# Designing a nanobody against a ParD family antitoxin

The target is a type II toxin-antitoxin system ParD family antitoxin from a Chloroflexota bacterium.

Target sequence: MLEQPAIKALEVIANTLVGTGRYQTQTEAIRGIAIEQVNRKISLYESRVKRFEKKHRANFEIFGKRLRGRATIRQEDEWMEWEAALAMLAAWRNAKKAIEN

Starting nanobody, numbered sequentially along the chain: QVQLQESGGGLVQAGDSLRLSCAASGRTSSINTMGWFRQAPGKEREFVAGIRWSDGRTHYADFVKGRFTISRDNVKNTVYLQMNSLKPEDTAVYYCAAYSYKRGGGTLTVYVYWGQGTQVTVSS

Predicted starting complex, target first:
Amino acid sequence: MLEQPAIKALEVIANTLVGTGRYQTQTEAIRGIAIEQVNRKISLYESRVKRFEKKHRANFEIFGKRLRGRATIRQEDEWMEWEAALAMLAAWRNAKKAIEN
Amino acid sequence: QVQLQESGGGLVQAGDSLRLSCAASGRTSSINTMGWFRQAPGKEREFVAGIRWSDGRTHYADFVKGRFTISRDNVKNTVYLQMNSLKPEDTAVYYCAAYSYKRGGGTLTVYVYWGQGTQVTVSS
Repeated sequence: MLEQPAIKALEVIANTLVGTGRYQTQTEAIRGIAIEQVNRKISLYESRVKRFEKKHRANFEIFGKRLRGRATIRQEDEWMEWEAALAMLAAWRNAKKAIEN
Repeated sequence: QVQLQESGGGLVQAGDSLRLSCAASGRTSSINTMGWFRQAPGKEREFVAGIRWSDGRTHYADFVKGRFTISRDNVKNTVYLQMNSLKPEDTAVYYCAAYSYKRGGGTLTVYVYWGQGTQVTVSS
């Protein structure tokens, strides 16, 4: 359960968004704040994945196939960094679906 | 469906060591990689270490350089994070993660499963 001061701060922000016309209800405002934060994180990790794709001129699956039996230590480290970025992207995409559901 | 249970967190002093464990259960044959992330108050969750299940290949974030070691026990489906020379800035909730790959429609998708986290607090 959220503490009283944190709930109050969220209520103030949500009520202001309703009062200024950005949202019709407090519930919509709270949901909108959450979606905006999630979209920002999705964009961050999408950008990291795109940089890997551009650097290697491949998607993750193709890059992994290129490394089969021939990977250097640095290439394996890069592959695992790309994998971790995809994991974070998946986590934020799942969060967005849960909010929109 | 994969479930992850972390253990081993606690309060320690700077310079101490701590060992975290994460046991995986459920459909563990689908796991490609297991690892650890951490999240300090007011900061984003960040990668700490990973271990590829097929061959034990490990990767570490730059900030842990030599202080942490990830390892595994294939029989128990468990990964460990040995944390040595702990510093106050290592204070965080540590989350176990397991990645699985699924192919659908010609596209490879990475799914991630998270544990509930275990608190590590390092006092000076």

All structures and outcomes here are computed predictions, untested by experiment.

## CDR2 and the target's acidic patch

Problem: Is the W53S+R57Y variant a poorer binder than the starting nanobody?

Solution: No, it is predicted to be a better binder. In CDR2, position 53 makes no steady target contact as either residue. Y57 keeps arginine's hydrogen bond to the target's I73 backbone and its packing against E76, trades a salt bridge with D77 for a hydrogen bond, and adds contact with M80. A ring against methionine plausibly helps, though this variant cannot separate the two substitutions. Both carry forward into the parent sequence, the best design so far.

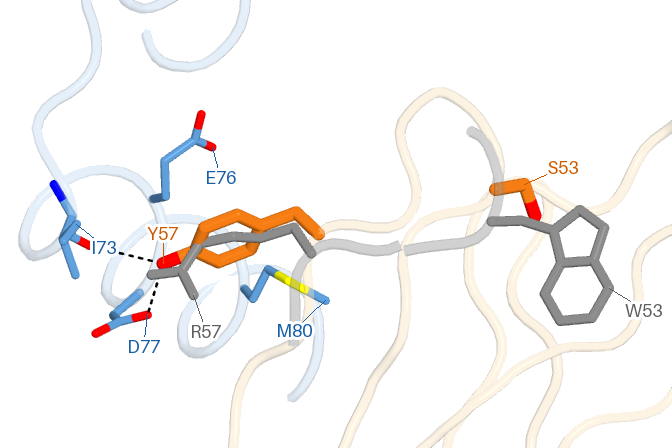
W53S+R57Y with target I73, E76, D77 and M80, showing old side chains in gray, new ones in orange and target residues in blue. These views use one predicted model apiece and draw its polar contacts as dashes; the text follows the consensus of the predictions, so the two can differ.

Problem: What happens to binding if we go with H59T?

Solution: Predicted binding gets much weaker. H59 in CDR2 lies against target D77, M80 and E81 and hydrogen-bonds to both acids. The shorter threonine retains D77 and M80 but loses E81, while binder V112 loses target A91. Spanning both acids appears important, and H59 stays.

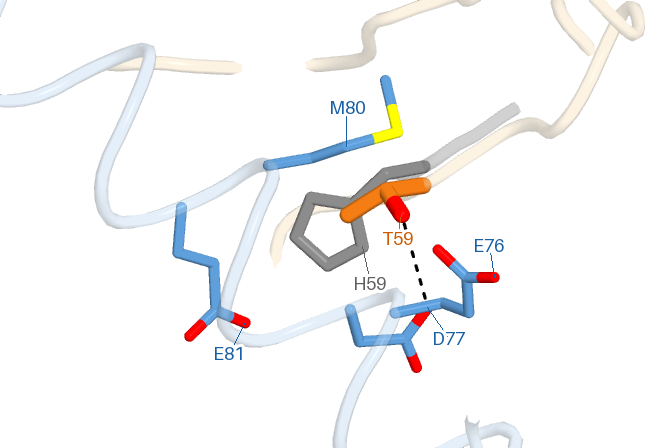
H59T with target E76, D77, M80 and E81.

Problem: After Y57R, how well does this nanobody bind?

Solution: Probably less well than the parent sequence. Arginine recovers the salt bridge with target D77 but gives up M80. Because binder S53 remains, this reversal isolates a benefit from tyrosine, which stays. Even beside acids, nonpolar packing may be worth more than an opposite charge.

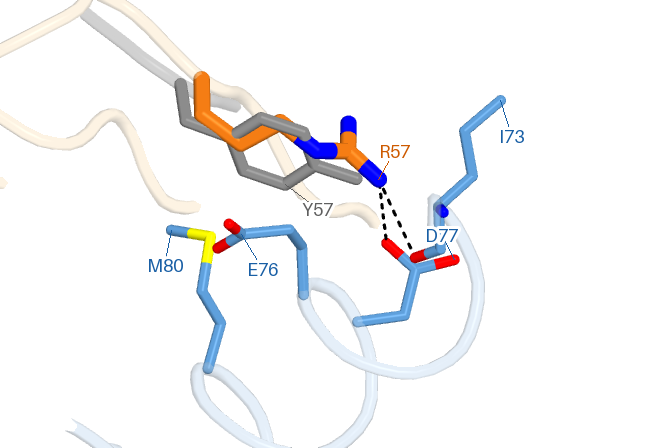
Y57R with target I73, E76, D77 and M80.

## CDR3 and CDR2 along the target helix

Problem: Is the H59N+Y99R variant a poorer binder than the parent sequence?

Solution: Yes, a far poorer one in the prediction. Binder H59 normally bridges target D77 and E81, while Y99 in CDR3 rests on target E83, A84 and A87. The variant has no reliable bound structure, so its contacts are unknown. Neither substitution can be blamed alone, and neither is kept.

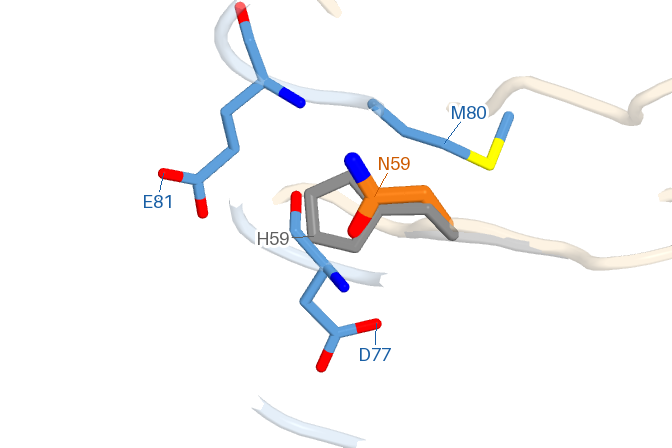
H59N, overlaid on the parent's pose, with target D77, M80 and E81.

Problem: What happens to binding with Y99H?

Solution: It is expected to weaken sharply, so Y99 stays. The target's small A84 and A87 side chains offer a nonpolar surface that the smaller, more polar histidine may cover poorly. This is an inference from the parent, since the variant cannot be placed with confidence.

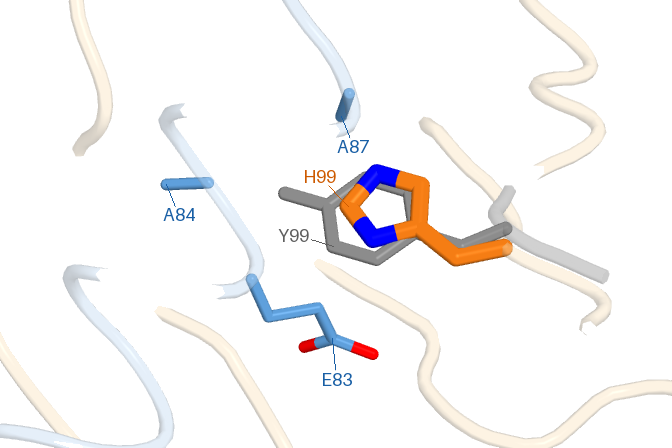
Y99H with target E83, A84 and A87.

Problem: After Y99W, how well does the nanobody bind?

Solution: Probably about as well as before. Tryptophan keeps contact with target E83 and A87, loses A84 and adds a hydrogen bond to the E83 backbone. Other contacts shift both ways: binder V110 gains target F60, for example, while binder W114 loses target M88. Another large aromatic seems acceptable here, but without a clear gain the parent sequence keeps Y99.

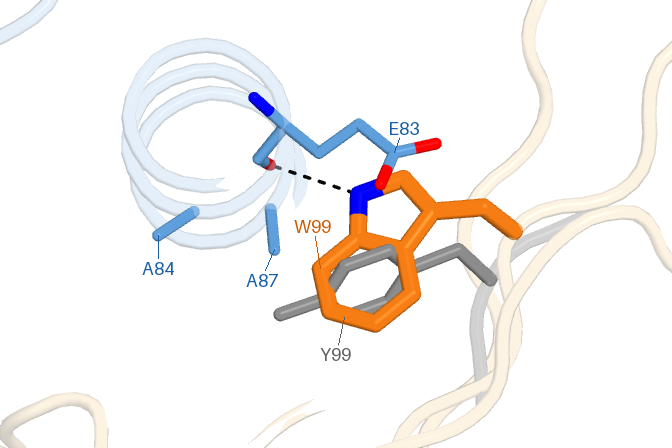
Y99W with target E83, A84 and A87.

Problem: Is the Y101F variant a poorer binder than the parent sequence?

Solution: Yes, it is predicted to be much poorer. Y101 in CDR3 sits against target F60 and W79 and hydrogen-bonds to E83. Phenylalanine lacks only the hydroxyl, yet no dependable complex emerges. That points to the hydrogen bond as an anchor, and Y101 is retained.

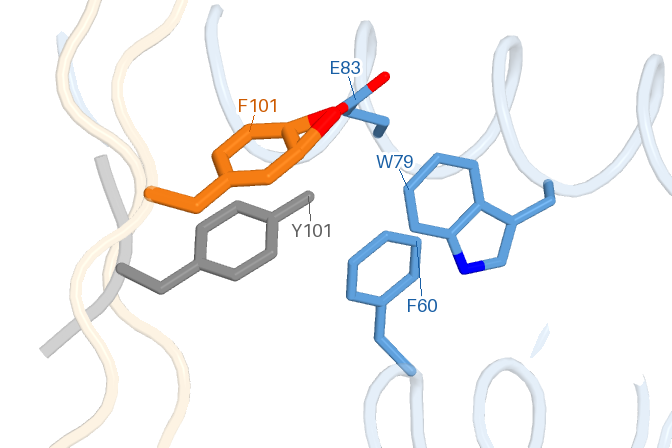
Y101F with target F60, W79 and E83.

Problem: What happens to binding if we choose Y99G?

Solution: Modelled binding falls steeply, and the substitution is dropped. Glycine removes the ring that covers target E83, A84 and A87 and may also loosen CDR3. The new arrangement is uncertain, but the result fits a need for a large aromatic.

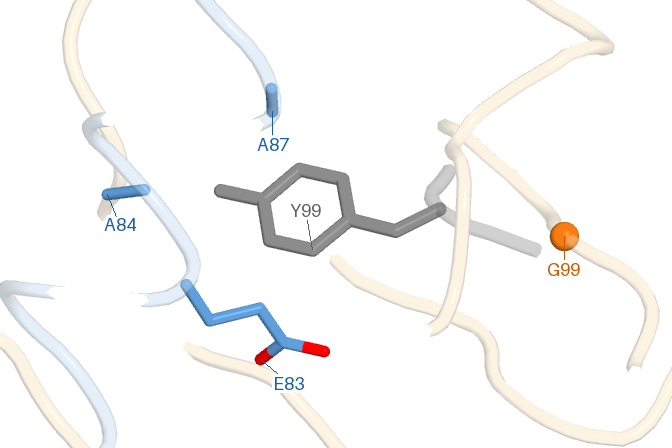
Y99G with target E83, A84 and A87.

Problem: After G50D+V110N, how well does the nanobody bind?

Solution: Probably far less well, so neither is kept. G50 in CDR2 just grazes target M80, and V110 in CDR3 leans on target L86. Aspartate could crowd the first site and asparagine could be too polar for the second, but with two changes and no trustworthy structure, the cause stays open.

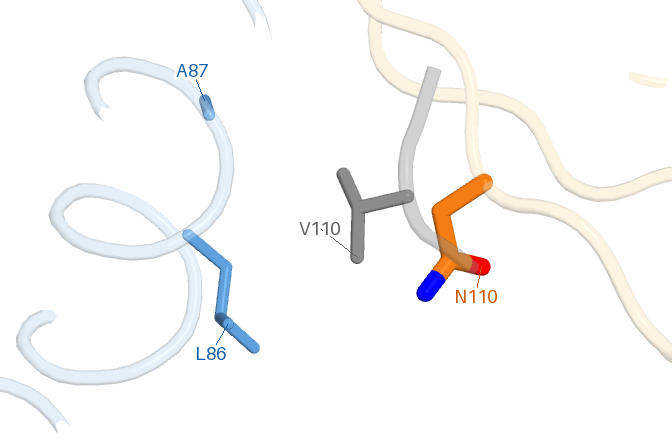
V110N, overlaid on the parent's pose, with target L86 and A87.

Problem: Is the Y57E+Y101E variant a poorer binder than the parent sequence?

Solution: Yes, by a wide predicted margin. Two rings give way to negative charges, at position 57 near target E76 and D77 and at position 101 near target E83. Repulsion and lost packing are both plausible, although the variant finds no convincing placement. Both tyrosines stay.

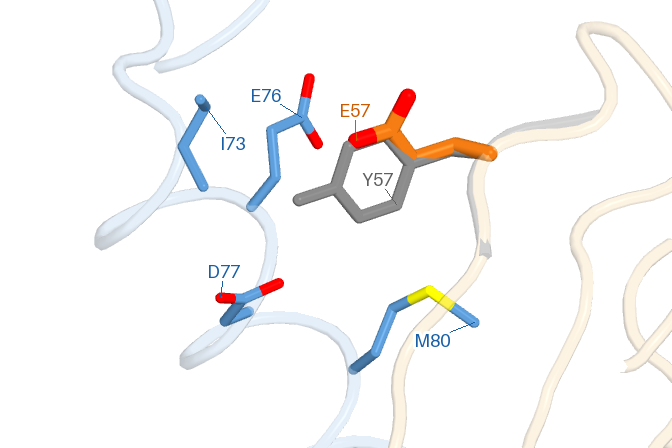
Y57E, overlaid on the parent's pose, with target I73, E76, D77 and M80.

Problem: What happens to binding with Y57D alone?

Solution: Computed binding gets much weaker, and Y57 stays. The bound geometry is unresolved, but aspartate would presumably give up the ring's contact with target M80 and repel E76 and D77. Here a single acid is enough to cause a large predicted loss.

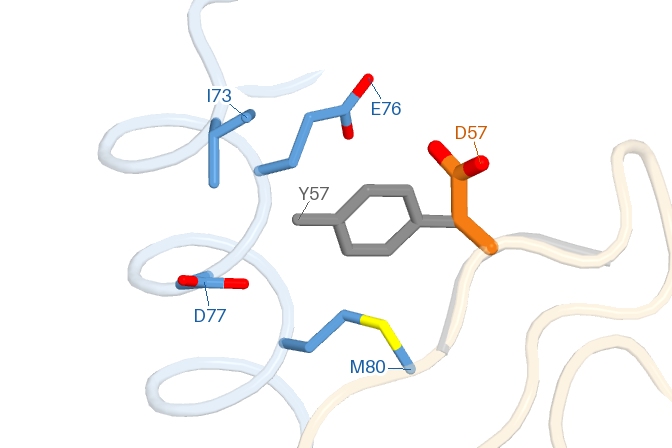
Y57D, overlaid on the parent's pose, with target I73, E76, D77 and M80.

## CDR3 near target N94 and E61

Problem: After Y111Q, how well does the nanobody bind?

Solution: Probably better than before, and Q111 joins the parent sequence. Y111 in CDR3 has no lasting target contact, and glutamine only brushes target N94. Elsewhere, binder Y101 gains packing against target E83, and binder V110 against target A87. The benefit may therefore be indirect, through how the loop settles.

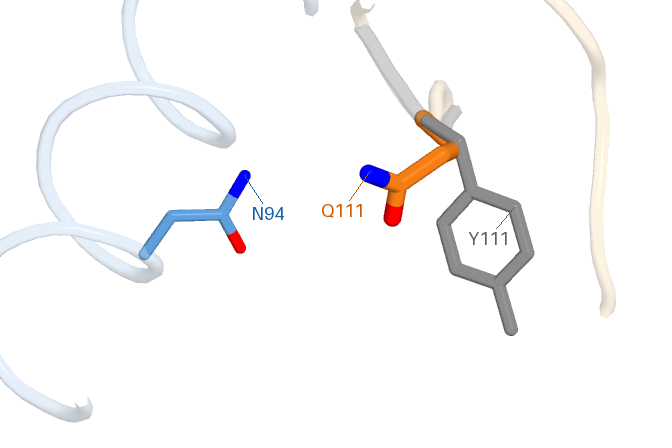
Y111Q with target N94.

Problem: Is the L108K variant a poorer binder than this new parent sequence?

Solution: Yes, it is predicted to be poorer, so L108 stays. Both side chains at this CDR3 position lie against target E61, and lysine forms no salt bridge despite its opposite charge. The contacts do not explain the loss.

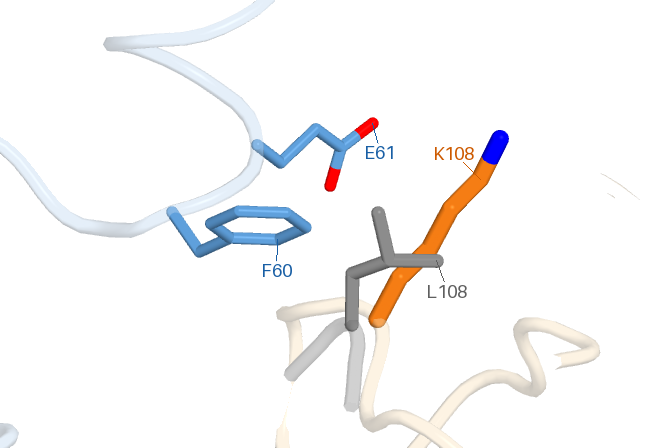
L108K with target F60 and E61.

## Around target M80 and the helix's alanines

Problem: What happens to binding if we try Y57R with Q111 in place?

Solution: Predicted binding again gets weaker. Arginine keeps contact with target E76 but loses M80 and the hydrogen bond to D77. A close approach of like charges, binder D55 and target E76, also disappears, apparently without making up the difference. Y57 remains.

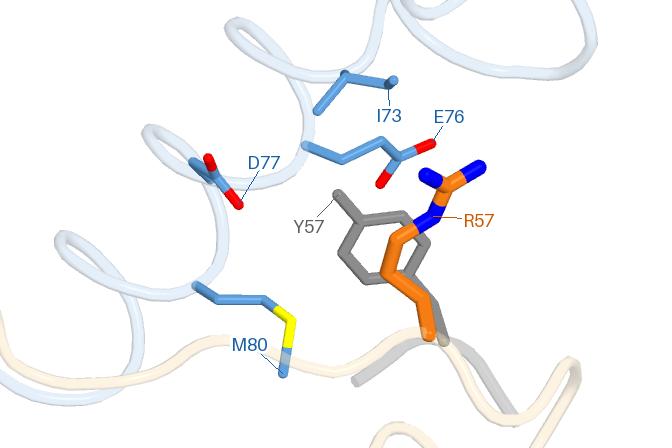
Y57R with target I73, E76, D77 and M80.

Problem: After G50S, how well does the nanobody bind?

Solution: Probably much less well, so G50 stays. Even this small addition near target M80 leaves no reliable complex. Together with the variant containing G50D, it suggests that there is no room for a side chain, or that CDR2 needs glycine's backbone freedom.

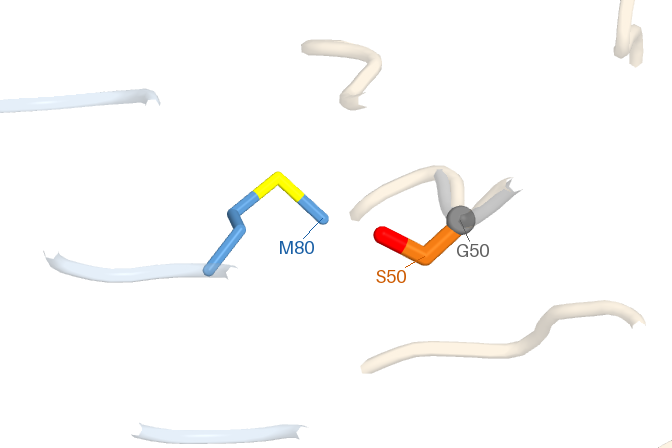
G50S, overlaid on the parent's pose, with target M80.

Problem: Is the Y57V+V112T variant a poorer binder than the parent sequence?

Solution: Yes, it is expected to be far poorer. V57 retains target E76 but loses D77 and M80, and binder H59 loses its hydrogen bond to target E81. In CDR3, V112 covers target A87, A90 and A91, whereas threonine reaches only A87, adding a hydrogen bond to its backbone. Both sites lose packing, so either could contribute, and neither substitution is kept.

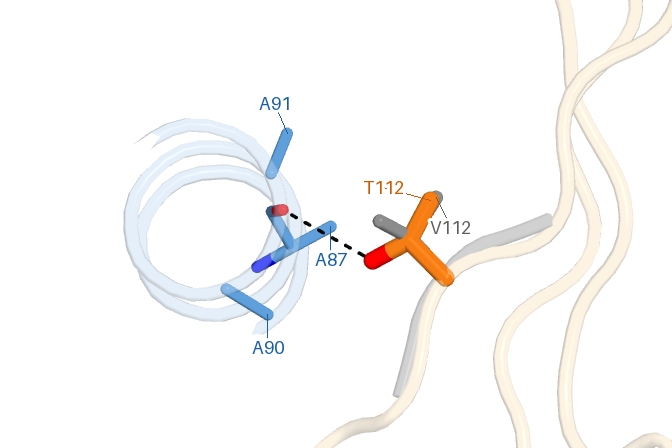
V112T with target A87, A90 and A91.

## The whole interface

The best design overall carries W53S+R57Y+Y111Q. Its interface is modelled with confidence, and it is predicted to bind far better than the starting nanobody.

Final sequence: QVQLQESGGGLVQAGDSLRLSCAASGRTSSINTMGWFRQAPGKEREFVAGIRSSDGYTHYADFVKGRFTISRDNVKNTVYLQMNSLKPEDTAVYYCAAYSYKRGGGTLTVQVYWGQGTQVTVSS

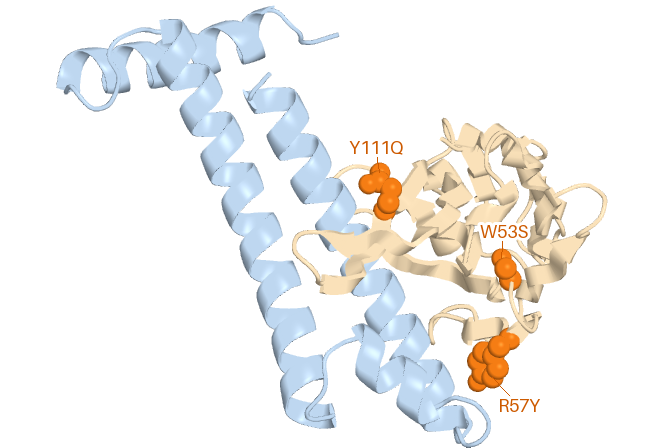
The final complex, with the target in pale blue, the binder in pale orange and side chains that differ from the start as orange spheres.

The predictions favor a binder that covers the target's nonpolar helical surface while hydrogen-bonding to the acids along it. In CDR2, that means tyrosine at 57 against target M80 and D77, histidine at 59 spanning target D77 and E81, and glycine at 50. In CDR3, they favor tyrosine or tryptophan at 99, tyrosine at 101 for its hydrogen bond to target E83, leucine over lysine at 108, and glutamine over tyrosine at 111.

Binder V110 and V112 cover target L86, A87, A90 and A91, though the case for valine rests on paired substitutions. Binder E44, R52 and R103 form modelled salt bridges with target K41, E76 and E61, respectively, and binder T33, F37, F47 and W114 add packing, but no variant tests their importance.

The predictions argue against aspartate or arginine at 57, threonine at 59, smaller residues at 99, removing the hydroxyl at 101 and adding a side chain at 50. Although this face of the target is acidic, no variant that adds arginine or lysine improves predicted binding.